# Fitting a nanobody to a FecR C-terminal domain

An arginine on one of the target's helices sat in a ring of binder side chains, some polar and some greasy. Beside it lay a hydrophobic patch, an exposed strand edge and several acidic residues. This was our site on a FecR C-terminal domain-containing protein from Bacteroidota, and the binder was a 114-residue nanobody. All structures and effects on binding here were computed, not measured.

Target sequence: MPEPMALPTGQPQTLVFDHTPVVAVFKKLEAAYGIVINYDVDLLTGCELTAEFGSESLFEKLDLICRATESHYEVIDAQIVIYSKGCR

Starting nanobody: QVQLQESGGGLVQAGGSLRLSCAASGSSIINLIAGWYRQAPGKQREFVAISYLSMKVYAGSVKGRFTISRDNAKNTVYLQMNSLEPEDTAVYYCNVLRGGVDYWGQGTQVTVSA

In silico complex, binder last:
Amino acid sequence: MPEPMALPTGQPQTLVFDHTPVVAVFKKLEAAYGIVINYDVDLLTGCELTAEFGSESLFEKLDLICRATESHYEVIDAQIVIYSKGCR
Amino acid sequence: QVQLQESGGGLVQAGGSLRLSCAASGSSIINLIAGWYRQAPGKQREFVAISYLSMKVYAGSVKGRFTISRDNAKNTVYLQMNSLEPEDTAVYYCNVLRGGVDYWGQGTQVTVSA
Repeated sequence: MPEPMALPTGQPQTLVFDHTPVVAVFKKLEAAYGIVINYDVDLLTGCELTAEFGSESLFEKLDLICRATESHYEVIDAQIVIYSKGCR
Repeated sequence: QVQLQESGGGLVQAGGSLRLSCAASGSSIINLIAGWYRQAPGKQREFVAISYLSMKVYAGSVKGRFTISRDNAKNTVYLQMNSLEPEDTAVYYCNVLRGGVDYWGQGTQVTVSA
């Protein structure tokens, strides 16, 4: 089981990813923000992200991630649902 | 409406550098997703780098060689391209996403010779 990301209290939250599977990026966001993100793991297999995020809001981060992965999200029943074409 | 003008392309030898500029007009891009895509002949347009607020995302093939940046006072997005390889040869397009609509420049040719 991958370790959850630990964020220092009282410091800017900086998230750095290098060829990171997007599923792992979403898991880190879930842990950091205390939210549920739903997606089709099989469609996102092979999607990777190389990025640096700072103090932007969760939704600003999601906007960028979804742009980079040709995806979109909706908020449904207090959960975030990711729709994607998938990566190879 | 957003109008985009790319500049800075050209012919360069492998290992060289170029800096692309994209000047935007018609709307401020400070709070918009903006970035660079490229298209080689016979291939689909592919993502290179995008910037949003302080965030940056790169295609894996260009990380460490290319750097995206902004000058908000000039309403301009830059792409610094170092350690260029022949595989980087393409037309590079500036893109801005505003209100769910993509705006594109005319493109600037980058040719990297061996």

Numbering runs sequentially along each chain, with no antibody scheme. At the start, the nanobody's CDR2 lay along the target's T50–F53 strand and against the helix carrying E60, L64 and that arginine, R67. Each mutant was built on the current lead and compared with it.

## 1. M55N

We began in CDR2, where M55 rested against the target's F53, E56, E60, K61 and L64 and made a backbone hydrogen bond to E56. With asparagine there, predicted binding was essentially unchanged.

N55 still touched the target's F53 and L64 and found a hydrogen bond to the backbone of its G54. That polar contact may have offset the lost packing. We kept methionine.

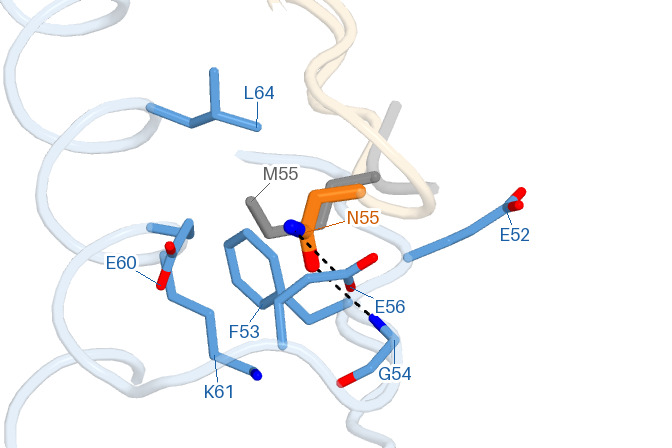
M55N near target F53, G54, E56 and L64, with the old side chain in gray, the new one in orange and target residues in blue. Each close-up shows one of several predicted models, with close polar atoms joined by dashes; the text goes by what most predictions agree on, which may be fewer bonds.

## 2. S54G

Next door, the binder's S54 hydrogen-bonded to the target's E56 through both backbone and side chain. The change to glycine was predicted to weaken binding.

G54 only grazed that glutamate, and the binder's L53 lost contact with it too. Glycine has no hydroxyl to offer a carboxylate, and its flexibility probably loosened the turn. Serine stayed.

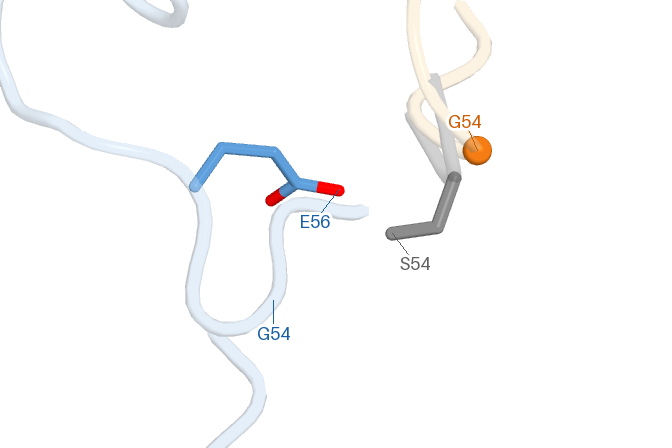
S54G beside target G54 and E56.

## 3. V57I

V57, further along CDR2, touched the target's A51 and L64, between strand and helix. When it became isoleucine, the modelled interaction got stronger.

I57 kept those partners and also reached the target's L49, F53, I65 and A68, while the binder's I33 picked up L64. One extra carbon apparently filled a hydrophobic pocket that valine had left partly empty. This mutant became the current lead.

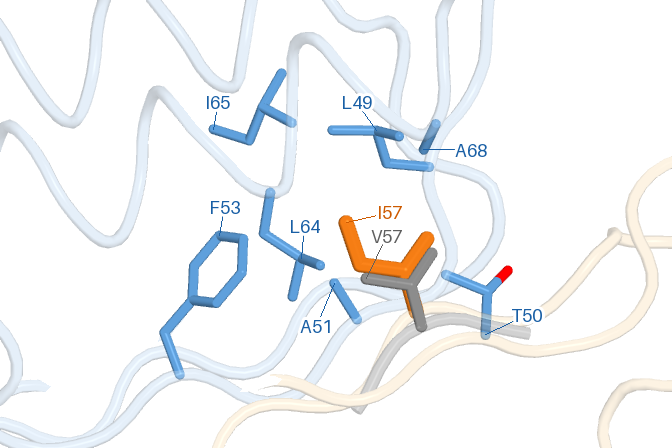
V57I among target L49, A51, F53, L64, I65 and A68.

## 4. N95F

At the base of CDR3, N95 made a hydrogen bond to the target's R67. Phenylalanine in its place was predicted to be harmful.

The ring lay against the arginine, but the hydrogen bond was gone, as was the one from the binder's Y37. Aromatic rings can pair well with arginine, yet here that seemed a poor trade for two well-placed oxygens. We retained N95.

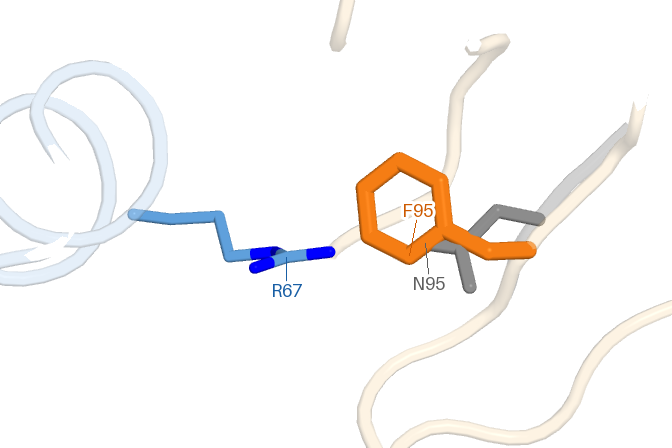
N95F next to target R67.

## 5. K56N

The binder's K56 paired with the target's E52, backbone to backbone. On changing it to asparagine, predicted binding was sharply reduced.

The backbone bond survived, but other contacts slipped: binder M55 lost its backbone bond to target E56, I57 left target F53, and I33 left target L64. The lysine side chain may have helped indirectly, though its own contacts did not explain so large an effect. It stayed.

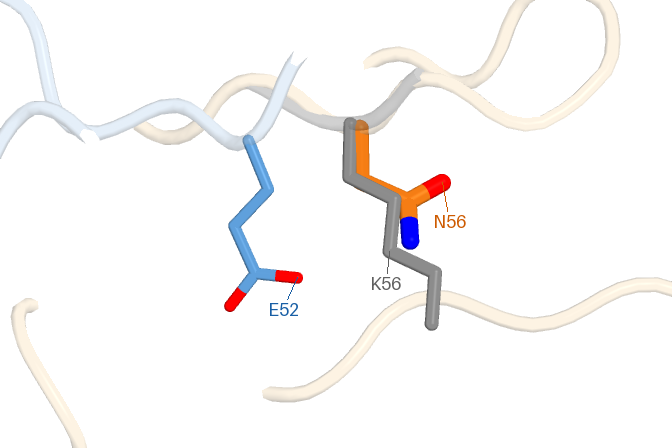
K56N opposite target E52.

## 6. I57T

In the current lead, I57 nestled among the target's L49, A51, F53, L64, I65 and A68. Threonine made the modelled interaction weaker.

T57 gained a hydrogen bond to the target's T50 backbone, but of the pocket it kept only A51 and L64. Taken with valine, this suggested that the pocket rewarded nonpolar bulk, and that a hydrogen bond at the rim could not replace it. We kept isoleucine.

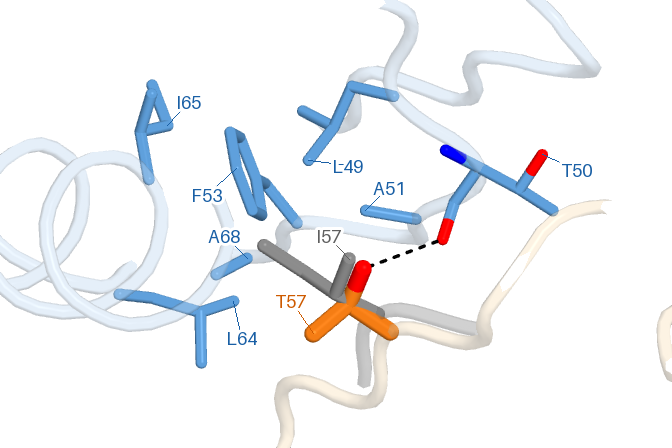
T57 and the original I57 near target L49, T50, A51, F53, L64, I65 and A68.

## 7. K56R

Here K56, the backbone partner of the target's E52, became arginine, which preserved its positive charge. This was predicted to weaken binding greatly.

Again the backbone bond held. Elsewhere, the binder's I33 lost the target's L64 and R67, and Y58 stopped packing on target T50. Since both a neutral and a cationic replacement fared badly, charge alone was unlikely to be the explanation. We kept lysine, without a clear structural reason for the preference.

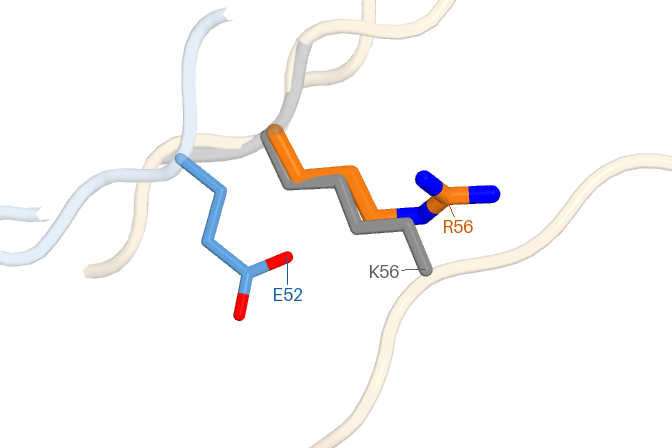
K56R across from target E52.

## 8. L97I

L97 in CDR3 leaned on the target's R67. Swapping it for its isomer, isoleucine, was predicted to be harmful.

I97 still touched the arginine, although a distant backbone bond between binder G60 and target H19 disappeared. Branching closer to the backbone might have shifted the loop, but the contacts gave little to go on. Leucine remained.

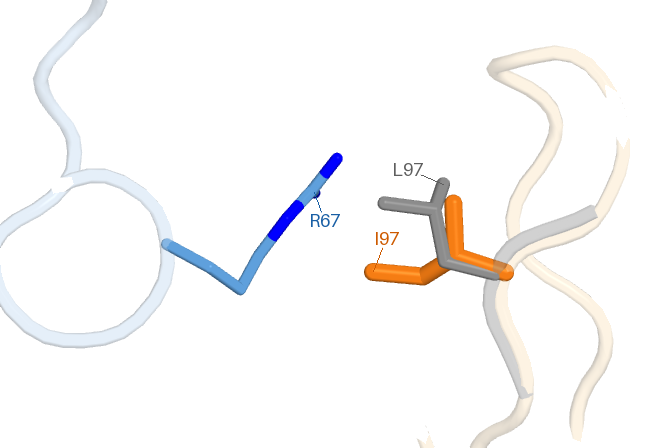
L97I against target R67.

## 9. L53Y

Back in CDR2, L53 lay against the target's E56 and E60. With tyrosine at this position, predicted binding was improved.

Y53 touched the same glutamates and made no new hydrogen bond, while the binder's Y58 lost its packing on target T50. The contacts therefore did not account for the gain. Perhaps a broad ring with a polar tip suited this acidic surface better than leucine. We carried L53Y forward alongside V57I.

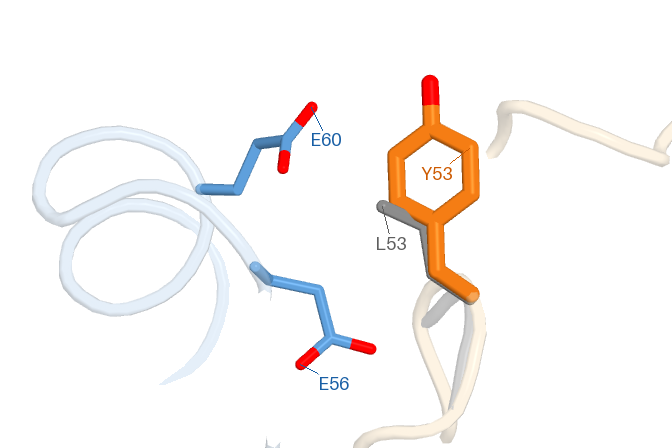
L53Y beside target E56 and E60.

## 10. I50H

The binder's I50, at the start of CDR2, covered L64, R67 and A68 on the target's helix. The modelled interaction got much weaker with histidine.

H50 no longer reached A68. Binder Y37 lost its hydrogen bond to target R67, I57 left target F53, and K63 lost a salt bridge to target D18. A flat, polar ring probably fitted this greasy patch poorly and unsettled the surrounding contacts. I50 stayed.

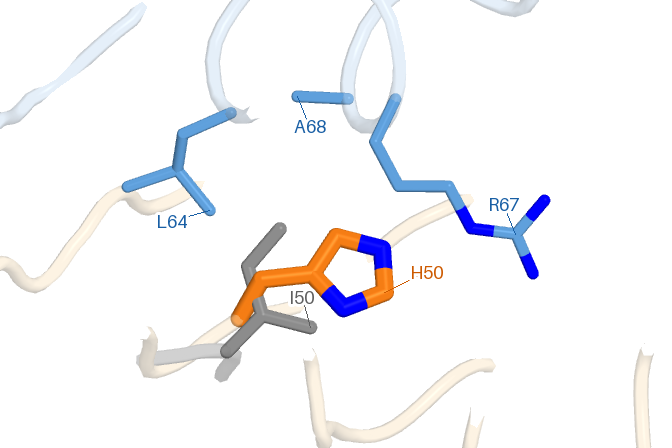
I50H facing target L64, R67 and A68.

## 11. Y58N

Y58 continued the strand pairing, with a backbone bond to the target's T50. Changing it to asparagine was predicted to weaken binding.

That bond persisted, but the binder's K63 lost both its salt bridge to target D18 and its packing on T50. The tyrosine ring may have helped hold this end of the interface in position, so that its side chain mattered even though the bond belonged to the backbone. We kept it.

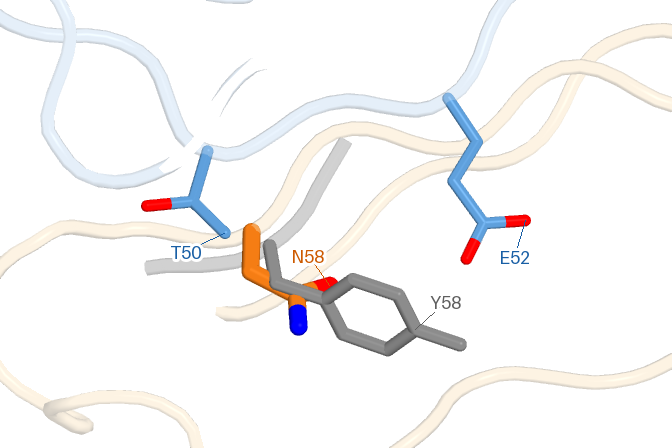
Y58N alongside target T50 and E52.

## 12. I33V

In CDR1, I33 was now touching the target's D63, L64 and R67. Trimming it to valine was predicted to be very harmful.

V33 reached only L64. The shorter side chain probably left a gap against the helix, especially beside R67, whose long stem offers a surface for nonpolar packing. The current lead was unchanged.

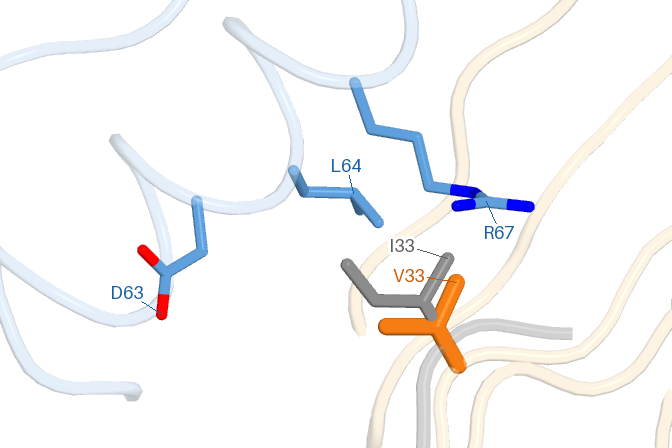
I33V near target D63, L64 and R67.

## 13. I33Y

The same isoleucine, set against the target's D63, L64 and R67, was next enlarged to tyrosine. Predicted binding was greatly reduced.

Y33 touched L64 and R67, and binder Y52 gained a hydrogen bond to target E60. However, Y37 lost its bond to target R67, I50 left target A68, and Y52 left target L64. The ring likely crowded its neighbours. With smaller and larger residues both disfavoured, the position seemed to need a close fit, and isoleucine stayed.

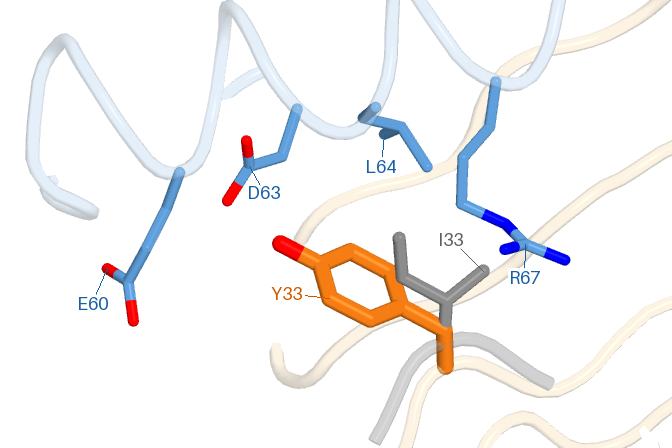
I33Y with target E60, D63, L64 and R67.

## 14. Y52K

Y52 in CDR2 spread across the target's E60, D63 and L64. Lysine here was predicted to strengthen binding.

K52 gave up D63 and L64 but stayed against E60 and formed a salt bridge with it. On this acidic stretch of helix, a complementary charge was plausibly worth more than the ring's packing. Binder F47 also met target A68, though it had done so in several less favourable mutants too. Y52K joined the current lead.

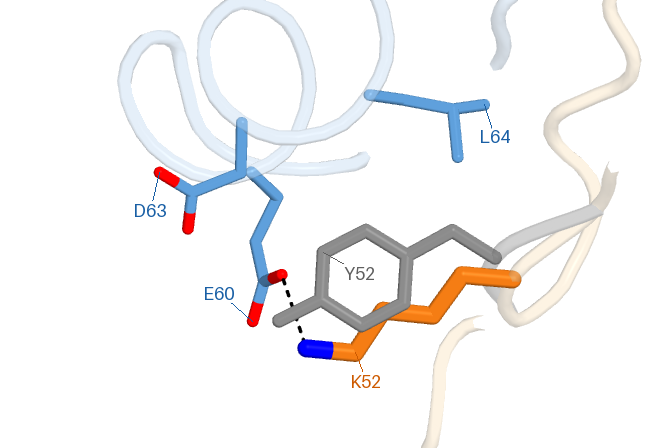
Y52K close to target E60, D63 and L64.

## 15. V101I

V101 in CDR3 had no lasting contact with the target. The change to isoleucine was predicted to be harmless, with no clear benefit.

I101 made no lasting contact either, so the extra carbon presumably had nothing on the target to fill. We kept valine.

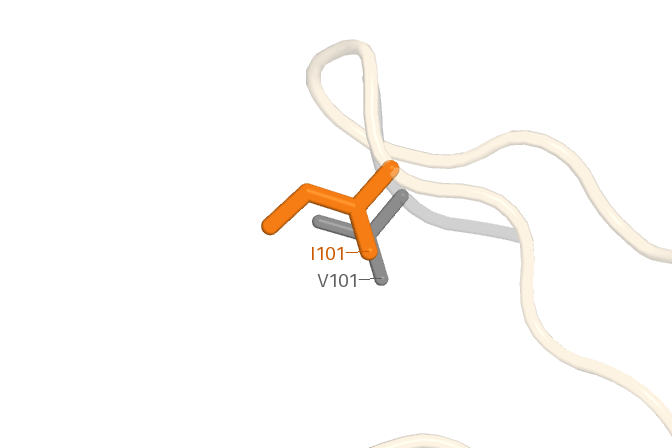
V101I, with no target residue near enough to be drawn.

## 16. D102E

The binder's D102, also in CDR3, formed a salt bridge with the target's R67. Lengthening it to glutamate left predicted binding about the same.

E102 kept the bridge and added some packing on the arginine. Either acid could apparently reach this flexible partner, so aspartate stayed.

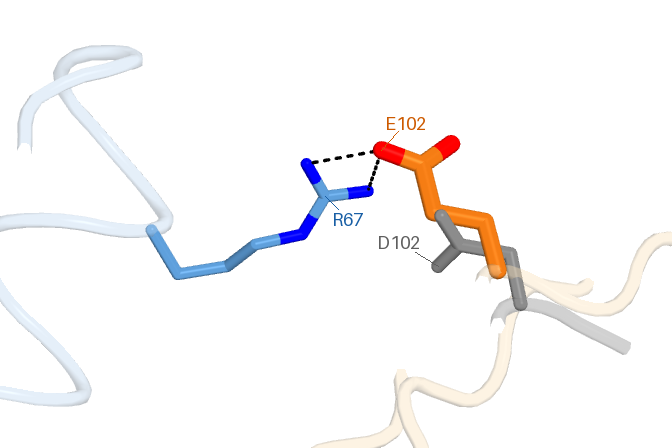
D102E next to target R67.

## What this target wants

The best design carried Y52K/L53Y/V57I, all in CDR2. Its predicted binding was greatly improved over the start, and its interface was modelled with confidence.

Final nanobody: QVQLQESGGGLVQAGGSLRLSCAASGSSIINLIAGWYRQAPGKQREFVAISKYSMKIYAGSVKGRFTISRDNAKNTVYLQMNSLEPEDTAVYYCNVLRGGVDYWGQGTQVTVSA

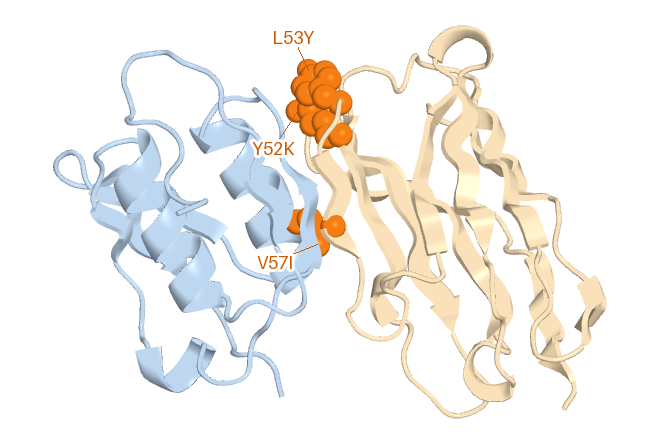
The final complex, with the target in pale blue, the binder in pale orange and the side chains that differ from the start as orange spheres.

The predictions favoured a snug aliphatic core. Binder I57 filled the pocket between the target's strand and helix, while I33 and I50 covered L64 and R67. Smaller residues at binder positions 33 and 57, tyrosine at 33, and polar replacements at 50 and 57 were all disfavoured.

Around the target's R67, they favoured hydrogen bonds from binder Y37 and N95, leucine at 97, and either acid at 102. Near the target's E56 and E60, they favoured lysine at binder position 52, tyrosine at 53 and serine at 54, while 55 tolerated methionine or asparagine.

Along the target's strand, they favoured keeping binder K56 and Y58, even though the pairing ran through the backbone. The thing to avoid was assuming that a similar side chain would do: K56R, L97I and I33V all looked conservative, and all were predicted to weaken binding.